# Nanobody design against a pseudomurein-binding protein

This site on the pseudomurein-binding protein from Methanobacteriaceae posed a mixed chemical problem: a helix carried glutamates beside aromatic and aliphatic side chains, and a neighboring strand exposed its backbone. A binder had to cover the nonpolar surface without stranding polar groups away from water.

Target sequence: MVSMERLTLEQYREMVSEIIEFKNLYGSLPKYALVDGKKIHKEHYIDMIERVNKFVLEMGRNPRTVDIRS

Starting nanobody: DVQLVESGGGLVQAGGSLRLSCAASGFTFSSSAMYWGRQAPGKGREWVSGIYNRVGPPAYASSVKGRFTISRDNAKNTLYLQMNNLKPEDTALYYCAKGEYTSSGTSYYWGQGTQVTVSS

Modelled complex:
């Protein structure tokens, strides 16, 4: 069974920071995020953000890692 | 120290091409968001293009989309801007920039700029 790839919290924060900056400067969301050379299309990185937001609301802390796919 | 040194500017006729380079040092280039901006005489600085570490594809201002291509060579710590089909309105001082994300937003380190002049 191939294990799912995941981001560290720091990698996740960098991704989100770039998504925000891209939107602020150019007015649209990037088409994909990049993790280890692999493209994570918009619907999937939005899902990652939603999962992290839910975790923080439920647990009162940030996760240590973020699974790329749920 | 973050250092950004632009080169490759010059005088070119409308319809021509130039390739700008930005030599970077003093930070981890391969993990940084990098940008080109420009400032025409008597105008404010505007964003031209951005290339990111964690998202893509590269972004472009609408005025240059389809004509300009941003790229990077992480082995050489160098950012590029290929400018094709240049127009007189592209005349500006072109700056390389490195983004740094903070809790209050993004701050930028700017190079000194390289002059591009497009004549008709």
């Amino acid at each position: 069974m191939v294990s799912m790839e995941r981001l560290t919290l720091e990698q996740y924060r960098e991704m989100v920071s770039e998504i925000i900056e891209f939107k602020n400067l150019y007015g649209s969301l990037p088409k994909y995020a990049l993790v280890d050379g692999k493209k994570i299309h918009k619907e999937h990185y939005i899902d990652m953000i939603e999962r992290v937001n839910k975790f923080v609301l439920e647990m009162g802390r940030n996760p240590r890692t973020v699974d790329i796919r749920s | 120290d973050v250092q950004l040194v632009e080169s490759g500017g010059g005088l070119v006729q409308a319809g021509g091409s130039l390739r700008l380079s930005c030599a970077a040092s003093g930070f981890t280039f391969s993990s940084s968001a990098m940008y080109w901006g420009r400032q025409a005489p008597g105008k404010g600085r505007e964003w031209v293009s951005g290339i990111y570490n964690r998202v893509g594809p590269p972004a472009y201002a609408s005025s240059v989309k389809g004509r300009f291509t941003i790229s990077r060579d992480n082995a050489k710590n160098t950012l590029y801007l290929q400018m094709n089909n240049l127009k007189p309105e592209d005349t500006a001082l072109y700056y390389c920039a490195k983004g740094e994300y903070t809790s209050s937003g993004t701050s930028y380190y700017w190079g000194q700029g390289t002059q591009v002049t497009v004549s008709s």

All structures and binding outcomes here were computed, and none was checked by experiment. Numbering is sequential along each chain and follows no antibody scheme.

In the starting model, the binder's CDR2 loop spanned helix and strand, while CDR1, CDR3 and framework Trp47 met the helix. A script made each mutant from the running best, initially this starting design.

## 1. G50R and T106N

Binder Gly50 in CDR2 had a backbone hydrogen bond to target Tyr26, and Thr106 in CDR3 touched and hydrogen-bonded to target Glu21. The mutant ranked far worse and was dropped. It could not be placed reliably on the target. Arginine may have crowded the close approach to Tyr26, but neither swap was tested alone.

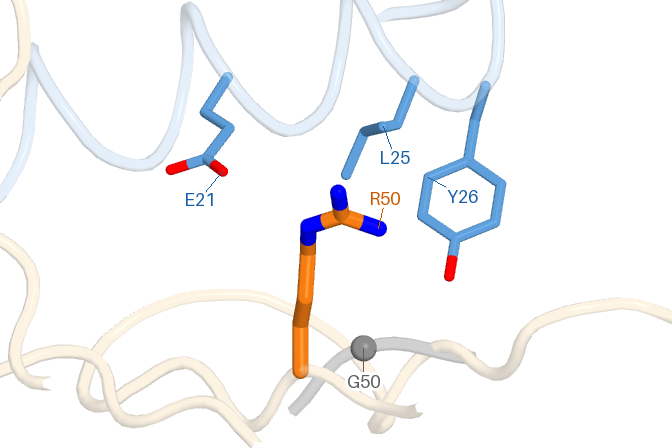
G50R near target Glu21, Leu25 and Tyr26, with the old side chain gray, the new one orange and target residues blue. In every panel, a dashed line is a polar contact in that particular model; some don't hold up in repeat predictions, and the text doesn't count them.

## 2. Y35T

Binder Tyr35 in CDR1 rested against target Leu25. With threonine, predicted binding was much weaker, so tyrosine stayed. Thr35 only grazed target Tyr26, which gained contacts with binder Met34, Trp47 and Ile51 but lost those with Gly50 and Tyr52. Trp47 also left Leu25. The large ring had probably helped hold the helix in register.

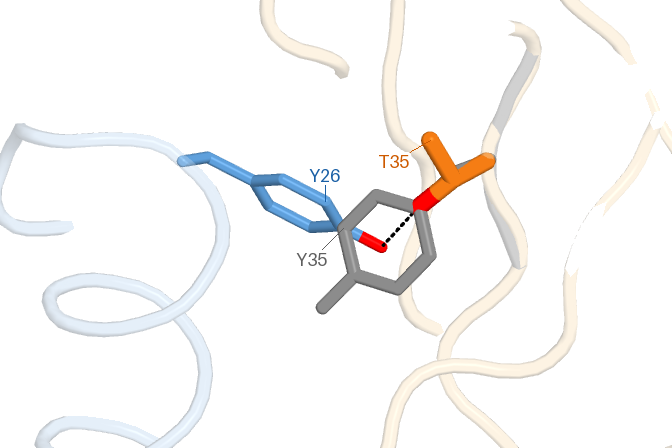
Y35T beside target Tyr26, with the old binder laid onto the new pose.

## 3. Y101H

Binder Tyr101 in CDR3 lay against target Ser17, Glu18 and Glu21. The mutant ranked about the same, leaving the running best unchanged. His101 kept the glutamate contacts but lost Ser17, while binder Tyr35 and Tyr52 gained hydrogen bonds to Glu21. A smaller polar ring apparently sufficed in this setting.

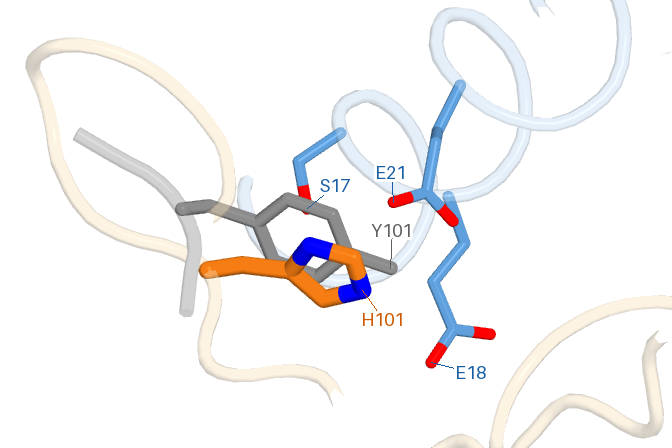
Y101H with target Ser17, Glu18 and Glu21.

## 4. Y35H and V55Y

Binder Tyr35 touched target Leu25. Val55 in CDR2 nestled among target Glu18, Ile19, Pro30 and Ala33, with a backbone hydrogen bond to Glu18. The calculation strongly disfavored the pair, which was discarded. No dependable bound structure emerged. Tyrosine may have been too large for valine's niche, although losing Tyr35 could also have contributed.

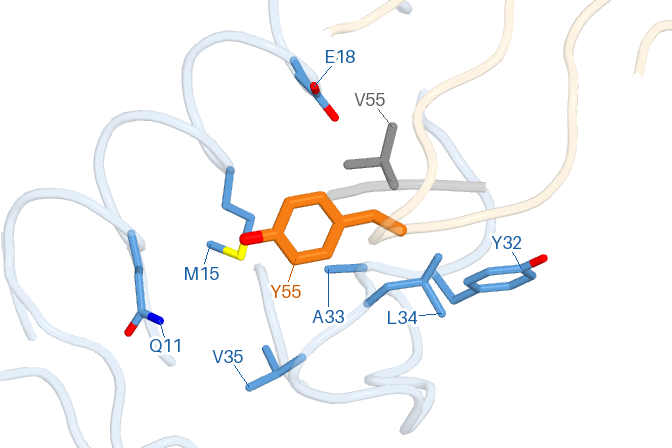
V55Y overlaid on the earlier pose, near target Met15, Glu18, Ala33 and Leu34.

## 5. G56P

Binder Gly56 in CDR2 formed backbone-to-backbone hydrogen bonds with target Lys31 and Tyr32. The mutant was expected to be a much weaker binder and was not kept. Its position on the target was uncertain. Proline lacks an amide hydrogen and restricts backbone angles, and either property could have broken the pairing with the strand.

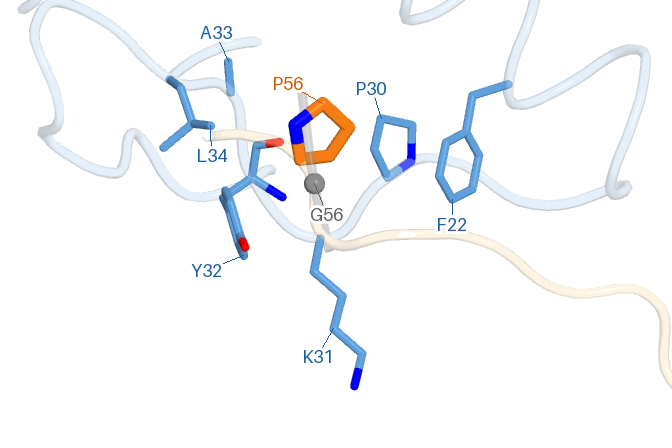
G56P overlaid on the earlier pose, near target Pro30, Lys31 and Tyr32.

## 6. P57Y and Y108H

Binder Pro57 in CDR2 leaned on target Lys31 and Tyr32, while Tyr108 in CDR3 hydrogen-bonded to target Glu21. Predicted binding was far weaker, and both swaps were dropped. The model offered no trustworthy contacts. Removing proline might have loosened the loop, or the shorter histidine might have fallen short of Glu21.

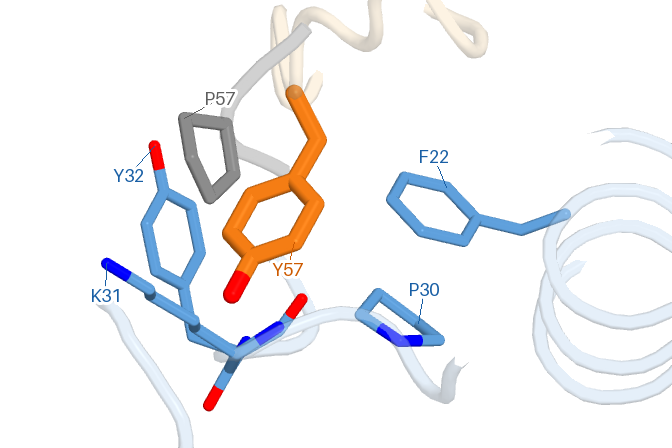
P57Y overlaid on the earlier pose, near target Phe22, Pro30, Lys31 and Tyr32.

## 7. A33K

Binder Ala33 in CDR1 only brushed target Glu18. The mutant was favored by the calculation and became the running best. Lys33 lay along Glu18 and formed a salt bridge with target Glu21. Binder Tyr35 traded target Leu25 for a hydrogen bond and close contact with Glu21, while binder Trp47 reached target Tyr26 and Thr106 lost its packing against Glu21. Lysine probably suited the position because its long chain crossed a gap and delivered positive charge to the acidic helix.

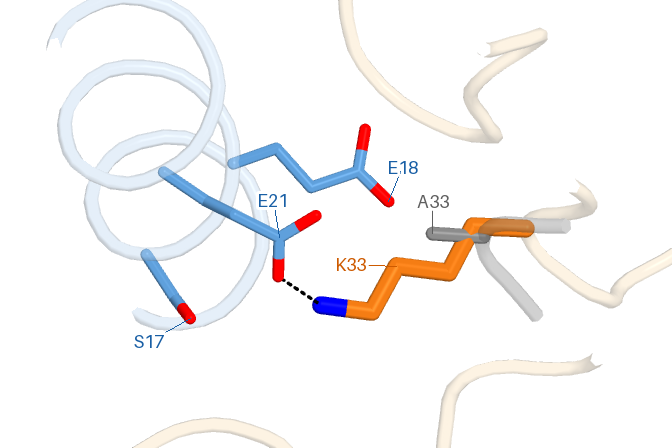
A33K with target Ser17, Glu18 and Glu21.

## 8. V55E

Binder Val55 still sat against target Glu18, Ile19, Pro30 and Ala33. The mutant ranked far worse than the new running best, so valine remained. No reliable complex was obtained. A carboxylate was probably costly to bury in a largely nonpolar niche, particularly beside the negatively charged Glu18.

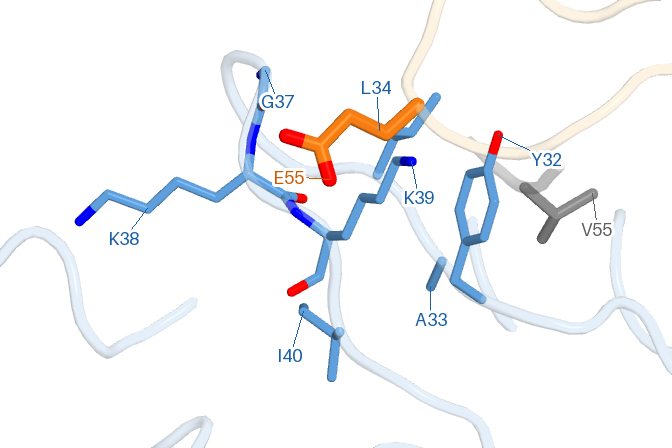
V55E overlaid on the earlier pose, near target Tyr32, Ala33, Leu34 and Lys38.

## 9. K33N and Y52E

Binder Lys33 touched target Glu18 and paired with Glu21. Tyr52 in CDR2 contacted target Glu18, Glu21, Phe22 and Tyr26, also hydrogen-bonding to Glu21. The pair was heavily disfavored by the calculation and set aside. Its binding geometry was unresolved. Together the swaps removed a positive charge and an aromatic ring while adding an acid near glutamates, any of which could have hurt.

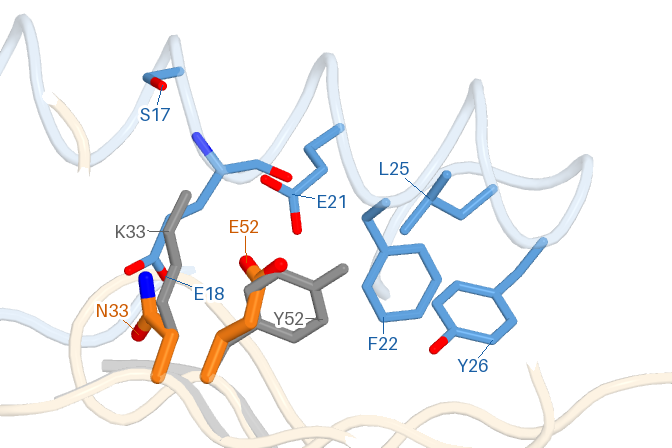
Y52E and K33N overlaid on the earlier pose, near target Glu18, Glu21, Phe22 and Tyr26.

## 10. Y101H and T106Y

Binder Tyr101 now touched target Glu14, Ser17 and Glu18, hydrogen-bonding to the last, and Thr106 hydrogen-bonded to target Glu21. Much weaker binding was predicted, and the running best stood. The mutant had no convincing placement. Because Y101H alone had been neutral, the bulk of Tyr106 was the likelier cause, though that earlier test preceded Lys33.

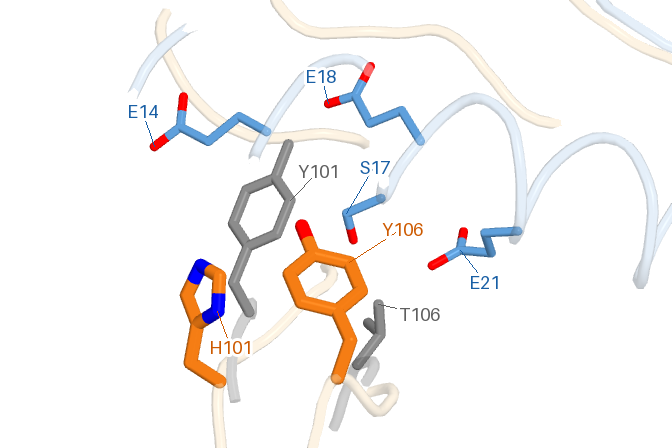
Y101H and T106Y overlaid on the earlier pose, near target Glu14, Ser17, Glu18 and Glu21.

## 11. N53H and V55H

Binder Asn53 and Val55 in CDR2 both had backbone hydrogen bonds to target Glu18, and valine also filled the niche by target Ile19 and Pro30. This mutant ranked much worse and was discarded. Its contacts could not be assigned with confidence. A larger, more polar residue at 55 was a plausible cause, consistent with the other swaps there, but N53H could not be excluded.

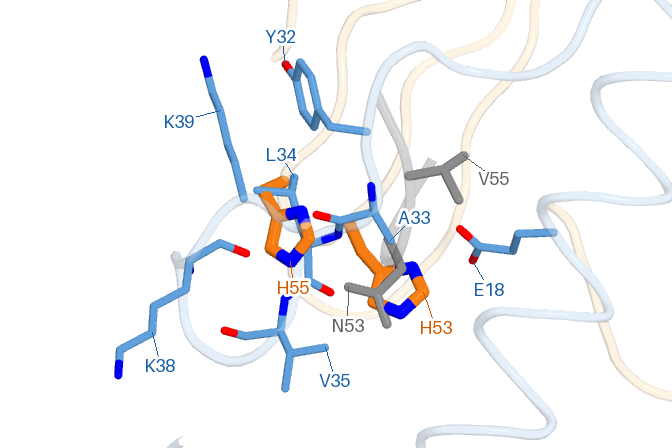
V55H and N53H overlaid on the earlier pose, near target Glu18, Tyr32, Ala33 and Leu34.

## 12. N53S and R54K

Binder Asn53 and Arg54 had backbone hydrogen bonds to target Glu18. Arg54 also lay across target Glu14, Met15 and Glu18, formed a salt bridge with Glu14, and paired with the backbone of target Leu34. The calculation strongly disfavored the mutant, and neither swap was kept. No credible pose emerged. Lysine preserved the charge, so arginine's reach and flat guanidinium group may have mattered, although N53S confounded the comparison.

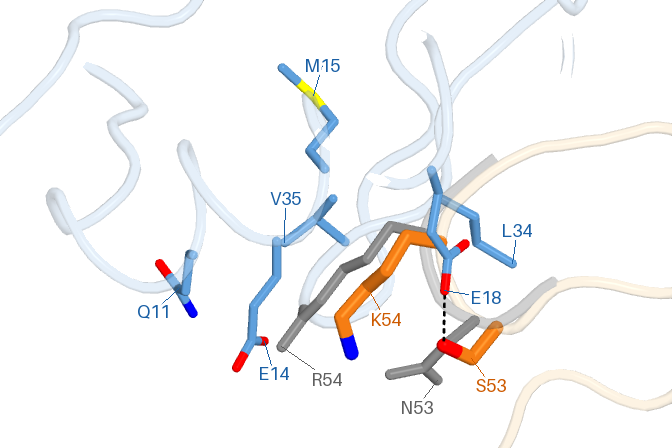
R54K and N53S with target Glu14, Met15, Glu18 and Leu34.

## 13. Y52H

Binder Tyr52 spanned target Glu18, Glu21, Phe22 and Tyr26. The histidine mutant was expected to be a far weaker binder, so tyrosine was retained. His52 still touched Phe22 and Tyr26 and hydrogen-bonded to the latter, but lost the glutamates. Binder Tyr35 and Trp47 also lost packing, and a new salt bridge from Lys33 to Glu18 did not compensate. Tyrosine's length seemed necessary to join the helix's acidic and aromatic patches.

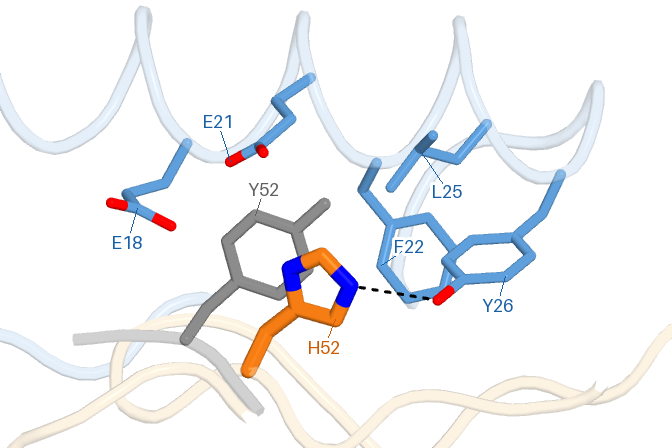
Y52H with target Glu18, Glu21, Phe22, Leu25 and Tyr26.

## 14. R54S

Binder Arg54 ran along target Met15 and Glu18 and formed its salt bridge with Glu14. With serine, predicted binding was much weaker, and arginine stayed. The complex could not be modelled reliably. This isolated swap suggested that the side chain itself was important, since serine could in principle have made the same backbone hydrogen bonds.

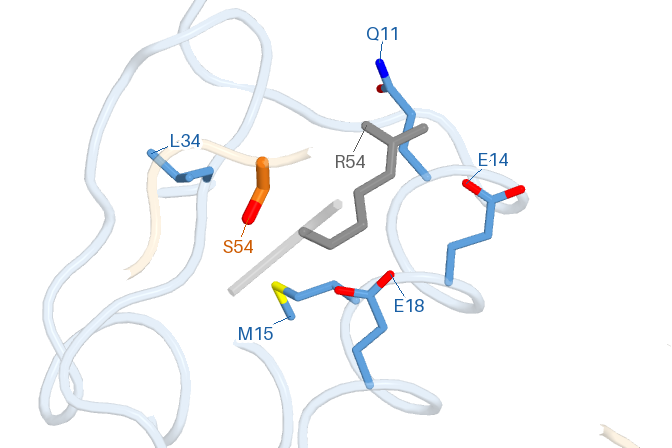
R54S overlaid on the earlier pose, near target Glu14, Met15, Glu18 and Leu34.

## 15. K33G

Binder Lys33 rested on target Glu18 and paired with Glu21. The mutant ranked far worse, so lysine was carried forward. Gly33 scarcely reached Glu18, and the salt bridge vanished. Binder Tyr35 returned to target Leu25, while binder Tyr52 and Val55 lost their hydrogen bonds to Glu21 and Glu18, respectively. Lysine therefore appeared to organize its neighbors as well as supply charge.

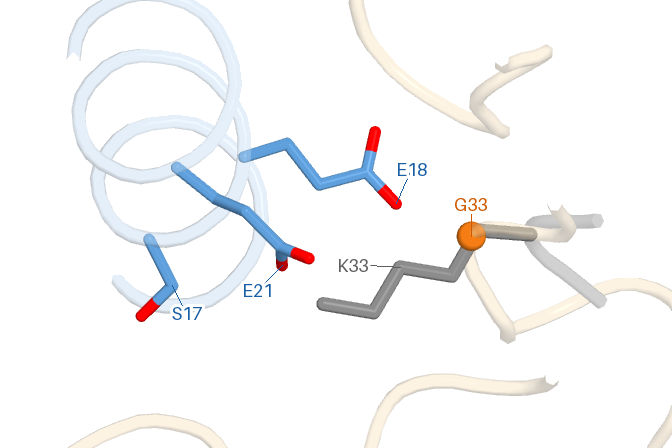
K33G with target Ser17, Glu18 and Glu21.

## 16. Y35H and R54H

Binder Tyr35 touched and hydrogen-bonded to target Glu21, while Arg54 engaged target Glu14, Met15, Glu18 and Leu34. The pair was sharply disfavored by the calculation and dropped. No bound arrangement was dependable. Histidine is shorter than either original residue and mostly uncharged at neutral pH, so both positions may have suffered.

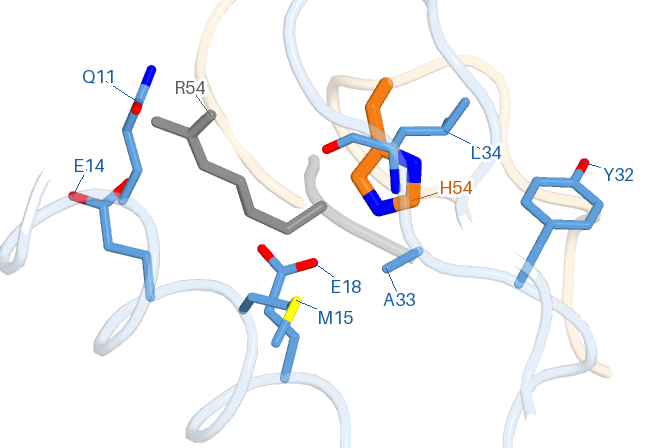
R54H overlaid on the earlier pose, near target Glu14, Met15, Glu18 and Leu34.

## 17. N53K and G56H

Binder Asn53 had a backbone hydrogen bond to target Glu18, and Gly56 paired with the backbone of target Lys31 and Tyr32. Predicted binding was stronger, and the mutant became the running best. With those bonds intact, Lys53 added a salt bridge to target Glu14, and His56 settled against Tyr32. Nearby, binder Arg54 gained target Val35, Val55 exchanged target Ala33 for Phe22, and Pro57 lost Tyr32. Added charge pairing and ring contact could each have helped, but their effects were not separated.

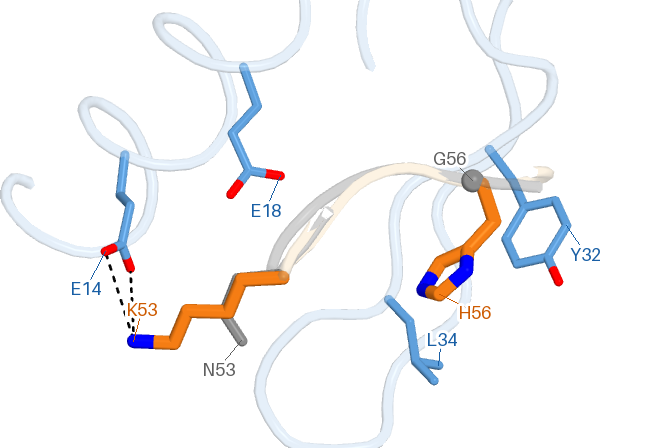
G56H and N53K with target Glu14, Glu18, Tyr32 and Leu34.

## The resulting design

The best design overall carried A33K, N53K and G56H. It ranked far better than the start, and its interface was predicted with confidence.

Final nanobody: DVQLVESGGGLVQAGGSLRLSCAASGFTFSSSKMYWGRQAPGKGREWVSGIYKRVHPPAYASSVKGRFTISRDNAKNTLYLQMNNLKPEDTALYYCAKGEYTSSGTSYYWGQGTQVTVSS

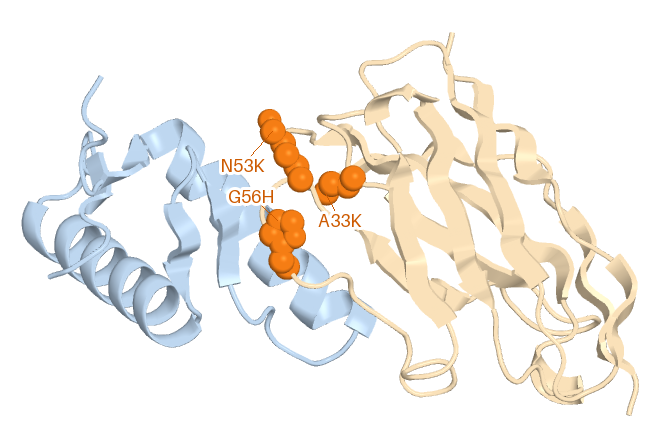
The whole final complex, with the target pale blue, the binder pale orange and side chains that differ from the start as orange spheres.

## What this target wants from a binder

The predictions favored long, positively charged side chains facing the acidic helix: binder Lys33 at target Glu21 and Arg54 at target Glu14. Binder Lys53 also reached Glu14, though it was favored only in a joint test with His56. Hydroxyl-bearing binder residues Tyr35, Tyr52, Thr106 and Tyr108 completed the hydrogen-bond network around Glu21.

They also favored full-length tyrosines at binder positions 35 and 52, and a compact, nonpolar Val55 beside target Phe22 and Pro30. Binder Trp47 and Ala59 covered the helix's nonpolar end but were never varied. Position 56 accepted a ring while keeping its backbone paired with the target strand, and position 101 tolerated histidine in the starting design.

Single swaps argued against shrinking binder residues 33, 35, 52 or 54, placing an acid at 55, or putting proline at 56. Bulky residues at 50, 55, 57 and 106, and lysine at 54, appeared only in disfavored pairs, so the predictions argued against them less firmly.